The target is a YokE-like PH domain-containing protein from Streptomycetaceae.

Target sequence: MVEPEYDAAGVGIGRMLRSLTRAGHVLVRNGELVLMTSYGSEIDSAPVEDVRISGYGLRDRTVATLRGRSYWLRIGLGHREGLLSALRTARAKSAAERGVLGT

Starting binder, the first template: HLSKKEREEIVYQIKLPLLKLMREAVNDFVAGKISAEEFVRRVGFLAGIHDAIDEKYGVPPEPPPPPDDPEEAELEEDFDRAWARAKRELQ

Here is the predicted structure of the unmutated complex.
Amino acid sequence: MVEPEYDAAGVGIGRMLRSLTRAGHVLVRNGELVLMTSYGSEIDSAPVEDVRISGYGLRDRTVATLRGRSYWLRIGLGHREGLLSALRTARAKSAAERGVLGT
Amino acid sequence: HLSKKEREEIVYQIKLPLLKLMREAVNDFVAGKISAEEFVRRVGFLAGIHDAIDEKYGVPPEPPPPPDDPEEAELEEDFDRAWARAKRELQ
Repeated sequence: MVEPEYDAAGVGIGRMLRSLTRAGHVLVRNGELVLMTSYGSEIDSAPVEDVRISGYGLRDRTVATLRGRSYWLRIGLGHREGLLSALRTARAKSAAERGVLGT
Repeated sequence: HLSKKEREEIVYQIKLPLLKLMREAVNDFVAGKISAEEFVRRVGFLAGIHDAIDEKYGVPPEPPPPPDDPEEAELEEDFDRAWARAKRELQ
């Protein structure tokens, strides 16, 4: 099992006005962003190139869009910056591995 | 004194008006009746109310799935498209 580059626990994850978990995980690992329940079941995942992070509303609300499917995240203010940094790093690593930067 | 099942049903019924308001916000934005900024603001207010309902009624960390509802599934798809459009407009 590969250790993730980023792992935030205690994340509320929902899809449209429906809560899927109030204690989930947001992971960045192996070039993917992964949303998981508190039990470790995968809710969704996408390559980091197909993920967009948006802010909305008040406080710590974030929308993560995975291949066009939007999830509402309560990830905590300090963890949001870490997630954005991890995504940036993972995207750069993925591009380098494909040789995009070397062409 | 409410059972776990009765509490879950009440939460579902209280959230139905929020789905109606979200449908209206999506429709109004797509029709050009409200701006992308107003749409995003309405989404944030509705999400806040949704979270307050969950907190008030002690919704568990892994809530049971709601009943199947094709209108909700359609709204999810319409919301995804509207949200992507709104974010492009606000860049």

All structures and binding outcomes below come from computation rather than experiment.

## Trial 1: position 79

Swapping phenylalanine 79 to serine is predicted to be unfavorable for binding. Phe79, in the binder's third helix, rests against target Met16, whereas the serine variant cannot be placed reliably on the target. A small polar side chain probably cannot replace the ring's hydrophobic cover of the methionine.

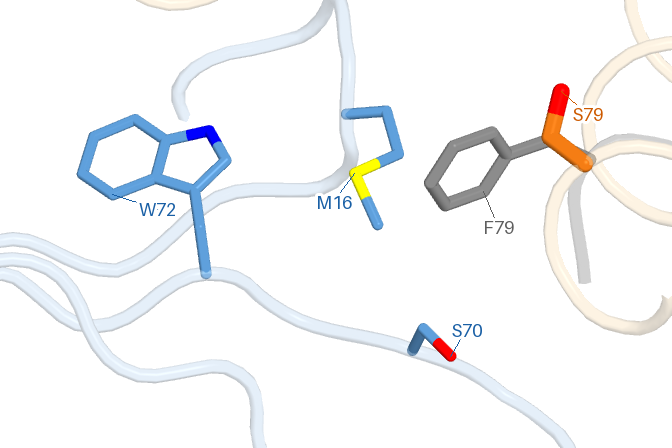
Phenylalanine 79 to serine, with the old side chain gray, the new one orange and target Met16, Ser70 and Trp72 blue. In every panel, a dashed line is a polar contact in that particular model; the text goes by what most predictions agree on, which may be fewer bonds.

## Trial 2: positions 76 and 79

Following swaps of glutamate 76 to aspartate and phenylalanine 79 to tyrosine, the binder is expected to bind less tightly. The template's Glu76, in helix 3, touches target Met16 and forms salt bridges with target Arg15 and Arg18. Although both swaps are conservative, the variant has no dependable binding geometry, and their effects cannot be separated.

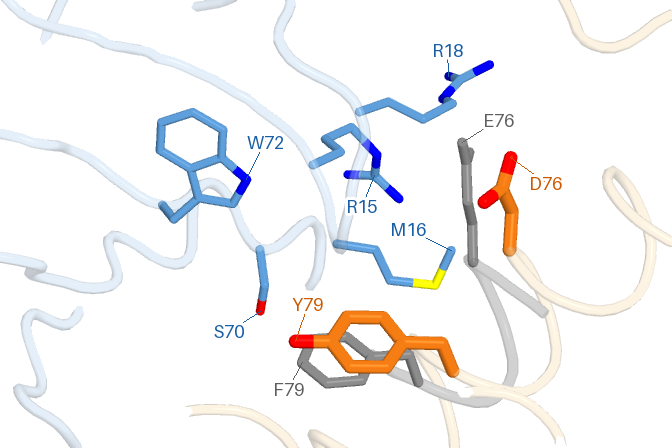
Glutamate 76 to aspartate and phenylalanine 79 to tyrosine, with target Arg15, Met16, Arg18 and Trp72.

## Trial 3: position 19

Should leucine 19 be changed to tryptophan, predicted recognition of the target stays about the same. Leu19, in binder helix 1, contacts target Leu17, and the larger indole also reaches target Met16. Either hydrophobic side chain seems adequate here, and the template keeps leucine.

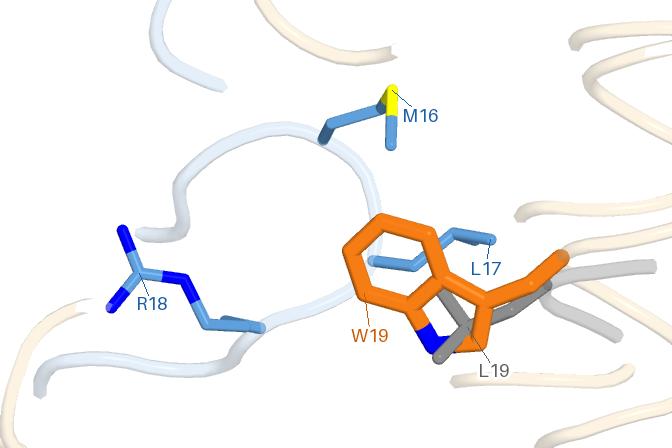
Leucine 19 to tryptophan, with target Met16, Leu17 and Arg18.

## Trial 4: positions 76 and 79

Modelled binding by the glutamate 76 to tyrosine and phenylalanine 79 to glycine variant trails that of the template. Its placement on the target is uncertain. The swaps remove both the charge facing target Arg15 and Arg18 and the ring covering target Met16, and glycine may also loosen the helix. Any of these could contribute.

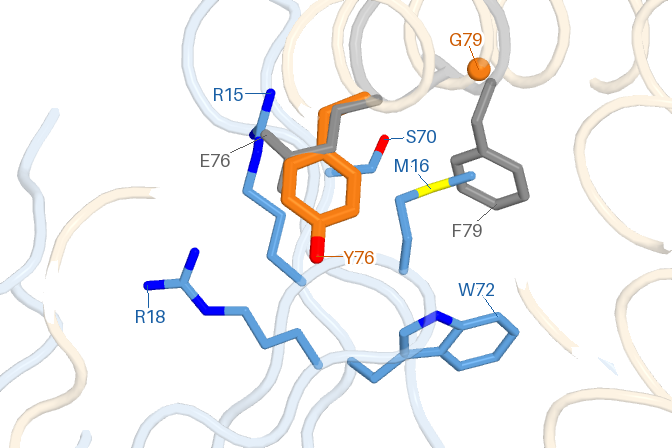
Glutamate 76 to tyrosine and phenylalanine 79 to glycine, with target Arg15, Met16, Arg18 and Trp72.

## Trial 5: positions 54 and 87

For aspartate 54 to leucine together with lysine 87 to glutamate, predicted binding improves relative to the template. Binder position 54, in helix 2, only grazes target Ser19 and Arg22 with either side chain. In helix 3, Lys87 touches target Ser54 and hydrogen-bonds to the target's Gly55 backbone, while Glu87 instead forms a salt bridge with target Arg52.

Elsewhere, binder Lys15 engages target Leu17 and binder Val40 meets target Tyr56, though binder Met22 leaves target Trp72. The new charge pair may help, but neither swap can be credited alone. Both enter the template.

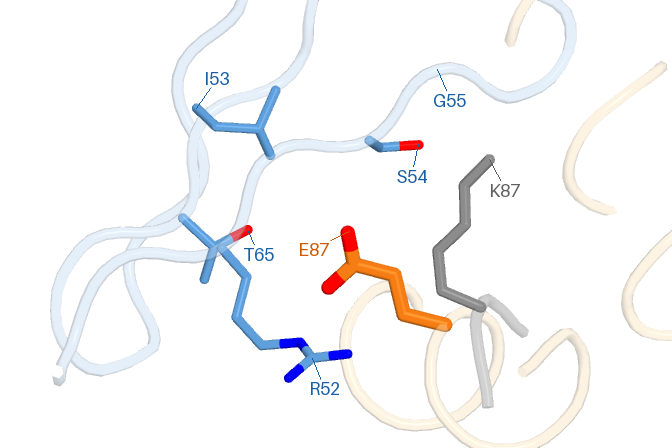
Lysine 87 to glutamate, with target Arg52, Ile53, Ser54, Gly55 and Thr65.

## Trial 6: position 65

This trial swaps proline 65 to glycine; modelled binding rises. Both residues, in the binder's loop between helices 2 and 3, make a backbone hydrogen bond to target Arg18. Binder Pro61 now lies against target Leu20 and Thr21, and binder Glu62 against target Arg18. Glycine's flexibility may let the loop settle more closely. The swap is carried forward.

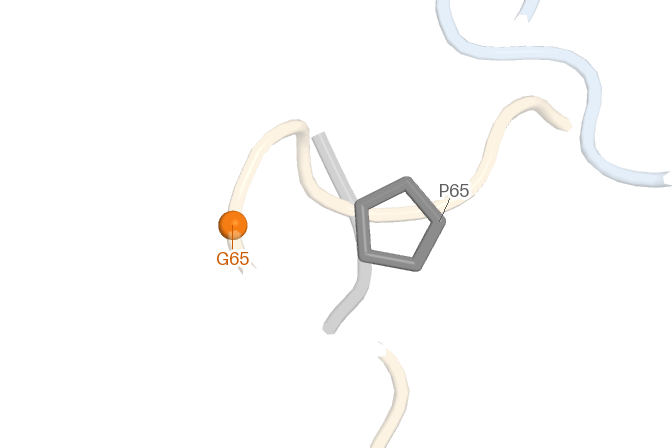
Proline 65 to glycine, with the old binder overlaid on the new pose and no target residue near enough to draw.

## Trial 7: position 75

Swapping leucine 75 to glutamate is computed to be unfavorable for binding. Leu75, in binder helix 3, covers target Met16, which glutamate hardly contacts. Binder Phe79 gains target Trp72, while binder Ala47 loses a backbone hydrogen bond to target Arg61. A carboxylate is probably a poor partner for the nonpolar methionine, and Leu75 stays.

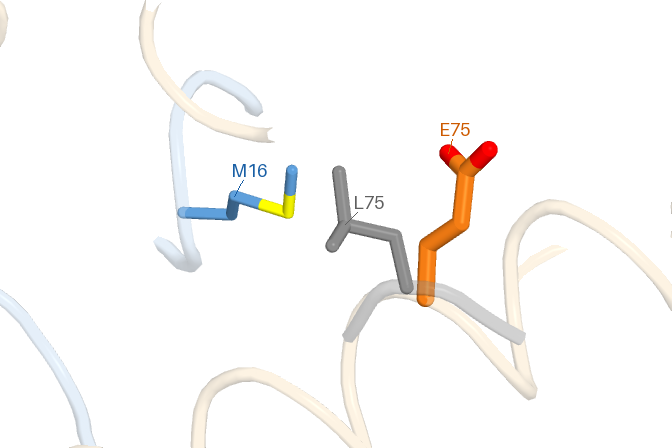
Leucine 75 to glutamate, with target Met16.

## Trial 8: position 76

Following a swap of glutamate 76 to aspartate alone, the binder is predicted to bind less tightly. Aspartate keeps the salt bridge to target Arg15 but loses the one to Arg18, along with the packing against Arg15 and Met16. Binder Glu62 pairs with target Arg18 instead, apparently without making up for the shorter side chain.

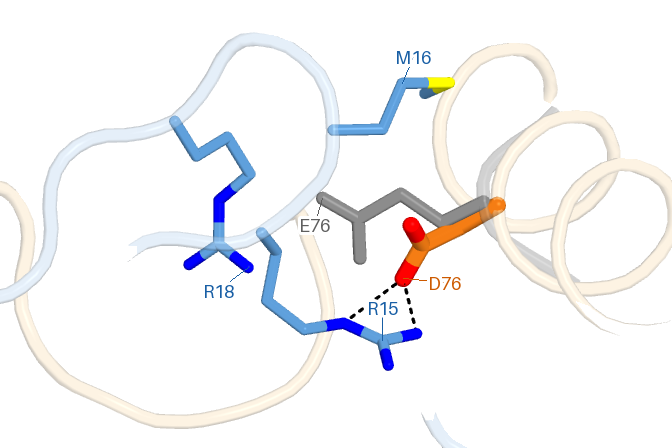
Glutamate 76 to aspartate, with target Arg15, Met16 and Arg18.

## Trial 9: position 44

Should glycine 44 be changed to aspartate, recognition is expected to continue essentially unaltered. Gly44, in binder helix 2, only skims target Leu58, whereas aspartate leans on it and forms a salt bridge with target Arg61. Binder Phe79 gains target Trp72, but binder Ala47 loses its backbone bond to Arg61. These changes may cancel out, and the template keeps glycine.

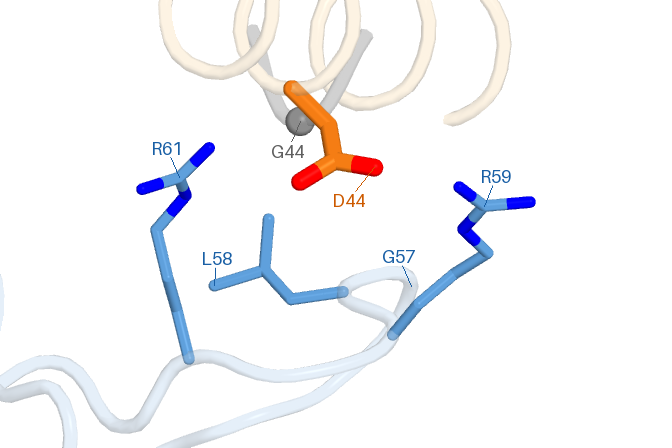
Glycine 44 to aspartate, with target Gly57, Leu58, Arg59 and Arg61.

## Trial 10: position 40

Predicted binding by the valine 40 to isoleucine variant surpasses that of the template. Val40, in binder helix 2, contacts target Tyr56; isoleucine, one carbon larger, also reaches target Leu58. Binder Phe79 and Ala47 change contacts just as in trials 7 and 9, which bring no improvement, so the added hydrophobic contact is the likelier cause. Ile40 joins the template.

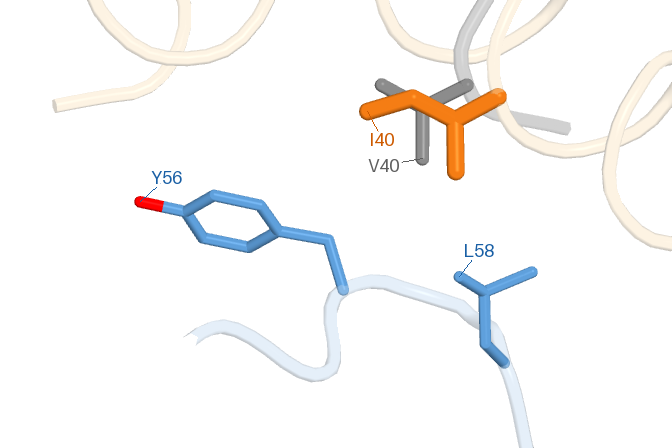
Valine 40 to isoleucine, with target Tyr56 and Leu58.

## Trial 11: position 76

For glutamate 76 to aspartate on the updated template, computed binding deteriorates sharply. This time aspartate retains salt bridges to both target Arg15 and Arg18, yet again loses the packing against Arg15 and Met16. Binder Pro63 also loses a backbone hydrogen bond to target Arg18. Charge alone seems insufficient, with glutamate's extra methylene supplying useful reach and nonpolar surface.

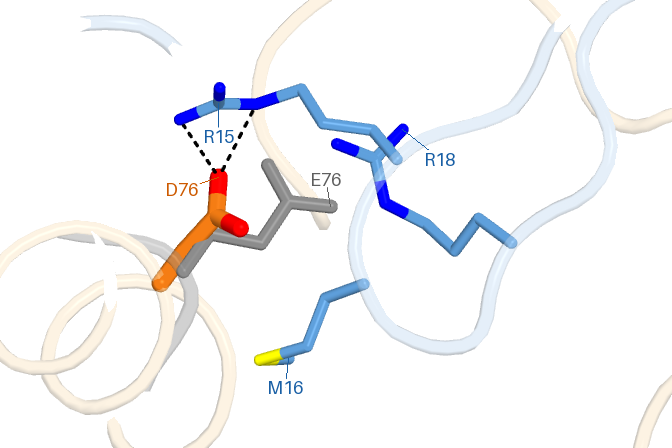
Glutamate 76 to aspartate, with target Arg15, Met16 and Arg18.

## Trial 12: position 15

This trial swaps lysine 15 to valine; modelled binding drops steeply. Lys15, in binder helix 1, lies along target Leu17 and hydrogen-bonds to its backbone. Valine makes no lasting contact, probably because it is short and lacks a side-chain donor. Binder Phe79 also leaves target Trp72, and new contacts from binder Asp51 and Glu62 to target arginines do not compensate.

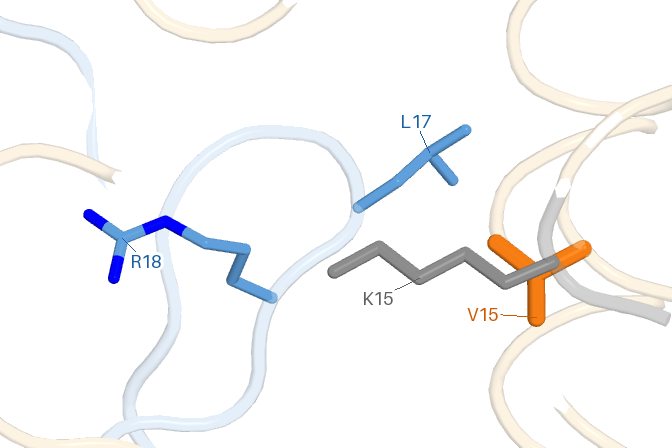
Lysine 15 to valine, with target Leu17 and Arg18.

## Trial 13: position 65

Swapping glycine 65 to aspartate is predicted to be strongly unfavorable for binding. The backbone bond to target Arg18 survives, but binder Val59, Pro61 and Glu62 lose contacts with target Arg22, Thr21 and Arg18, respectively. Since proline also fares worse than glycine, the loop may need a backbone shape that glycine adopts most easily.

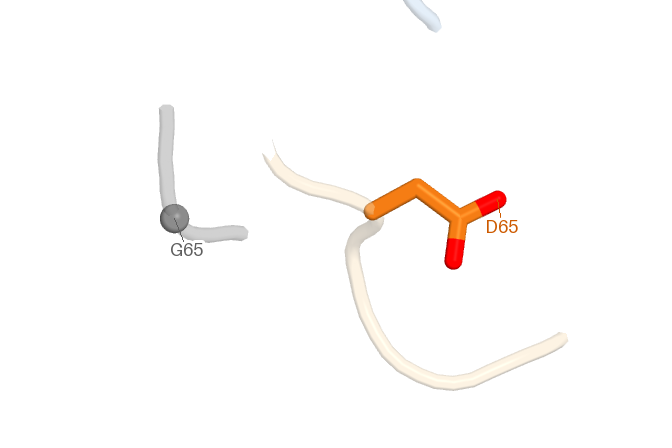
Glycine 65 to aspartate, with the old binder overlaid on the new pose and no target residue near enough to draw.

## Trial 14: position 43

Following a swap of valine 43 to alanine, the binder is expected to bind more tightly. Val43, in binder helix 2, only brushes target Trp72, whereas alanine sits against it. Binder Trp83 also reaches that ring, and binder His50 gains target Arg18. Removing a branched side chain may allow a closer fit. Ala43 enters the template.

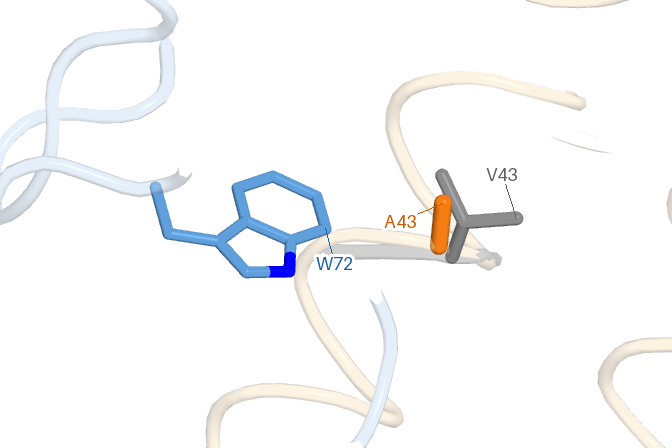
Valine 43 to alanine, with target Trp72.

## Trial 15: position 87

Should glutamate 87 be changed to leucine, predicted recognition deteriorates. In this template, Glu87 rests against target Tyr56 rather than pairing with Arg52. Leucine contacts target Arg52 and Ser54 instead. Losing the tyrosine contact or the negative charge near the arginine may matter, but the contacts do not settle the cause.

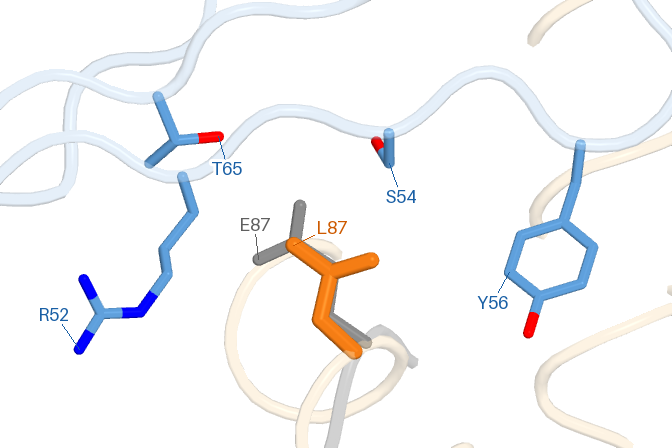
Glutamate 87 to leucine, with target Arg52, Ser54, Tyr56 and Thr65.

## Trial 16: position 44

Computed binding by the glycine 44 to tryptophan variant falls far behind that of the template. Where glycine makes only glancing contact, tryptophan hydrogen-bonds to the target's Tyr56 backbone and presses against target Tyr56, Gly57, Arg61, Thr62, Val63 and Trp72. However, binder Ile40 loses target Leu58, and binder Ala43 loses target Trp72. The bulky ring appears to displace more useful packing.

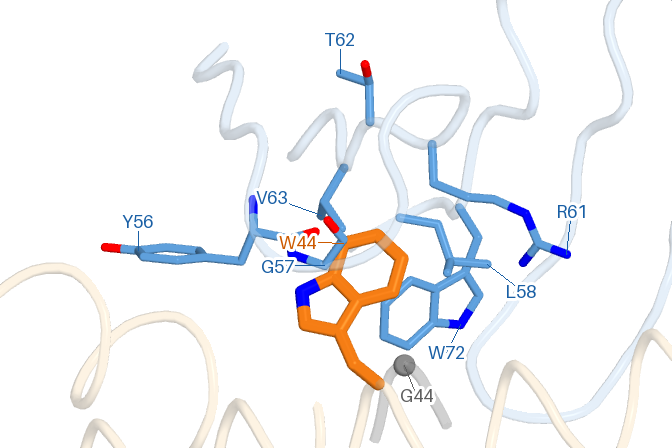
Glycine 44 to tryptophan, with target Tyr56, Leu58, Arg61, Val63 and Trp72.

## Trial 17: position 67

For proline 67 to tyrosine, predicted binding deteriorates relative to the template. Either residue in this binder loop touches target Arg18. Despite new contacts from binder Pro61, Glu62 and Trp83, binder His50 loses its hydrogen bond to the target's Leu17 backbone and its contact with Arg18, and binder Pro64 leaves target Ile43. Proline's rigidity may help position the loop.

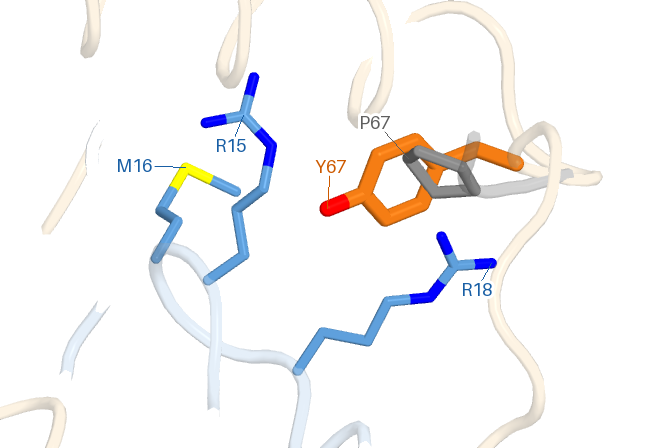
Proline 67 to tyrosine, with target Arg15, Met16 and Arg18.

## Final design

The best design is the template from trial 14, predicted to bind far better than the start, with a confidently modelled interface. It carries aspartate 54 to leucine, lysine 87 to glutamate, proline 65 to glycine, valine 40 to isoleucine and valine 43 to alanine.

Final binder: HLSKKEREEIVYQIKLPLLKLMREAVNDFVAGKISAEEFIRRAGFLAGIHDAILEKYGVPPEPPGPPDDPEEAELEEDFDRAWARAERELQ

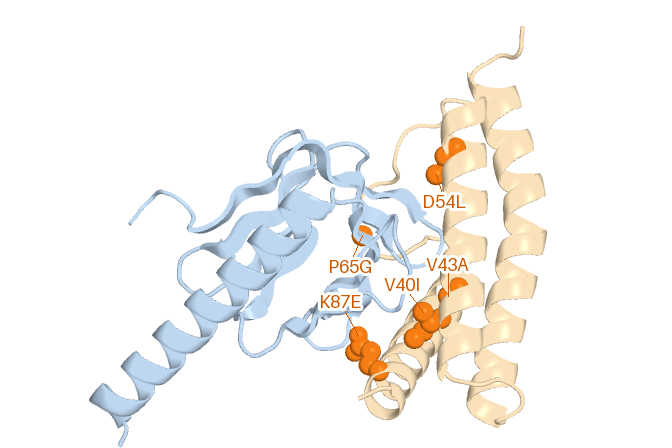
The final complex, with the target pale blue, the binder pale orange and side chains that differ from the start as orange spheres.

## What the target favors

The predictions favor hydrophobic cover of two target patches. Binder Leu19, Met22, Leu75 and Phe79 surround target Met16 and Leu17, while binder Ile40, Ala43, Ala47 and Trp83 meet the surface formed by target Tyr56, Leu58, Val63 and Trp72.

Around these patches, the favored design sets acids against arginines: binder Glu76 pairs with target Arg15 and Arg18, binder Asp80 with target Arg15, and binder Asp51 with target Arg61 and Arg74, although only Glu76 is varied here. Binder Lys15 and His50 supply hydrogen bonds to the target's Leu17 backbone. The binder loop does best with glycine at 65 and proline at 67, and glutamate is preferred to leucine at 87.

In the binder, the predictions argue against shortening Glu76 or Lys15, placing serine at 79 or an acid at 75, and adding bulk near target Trp72, whether valine at 43 or tryptophan at 44.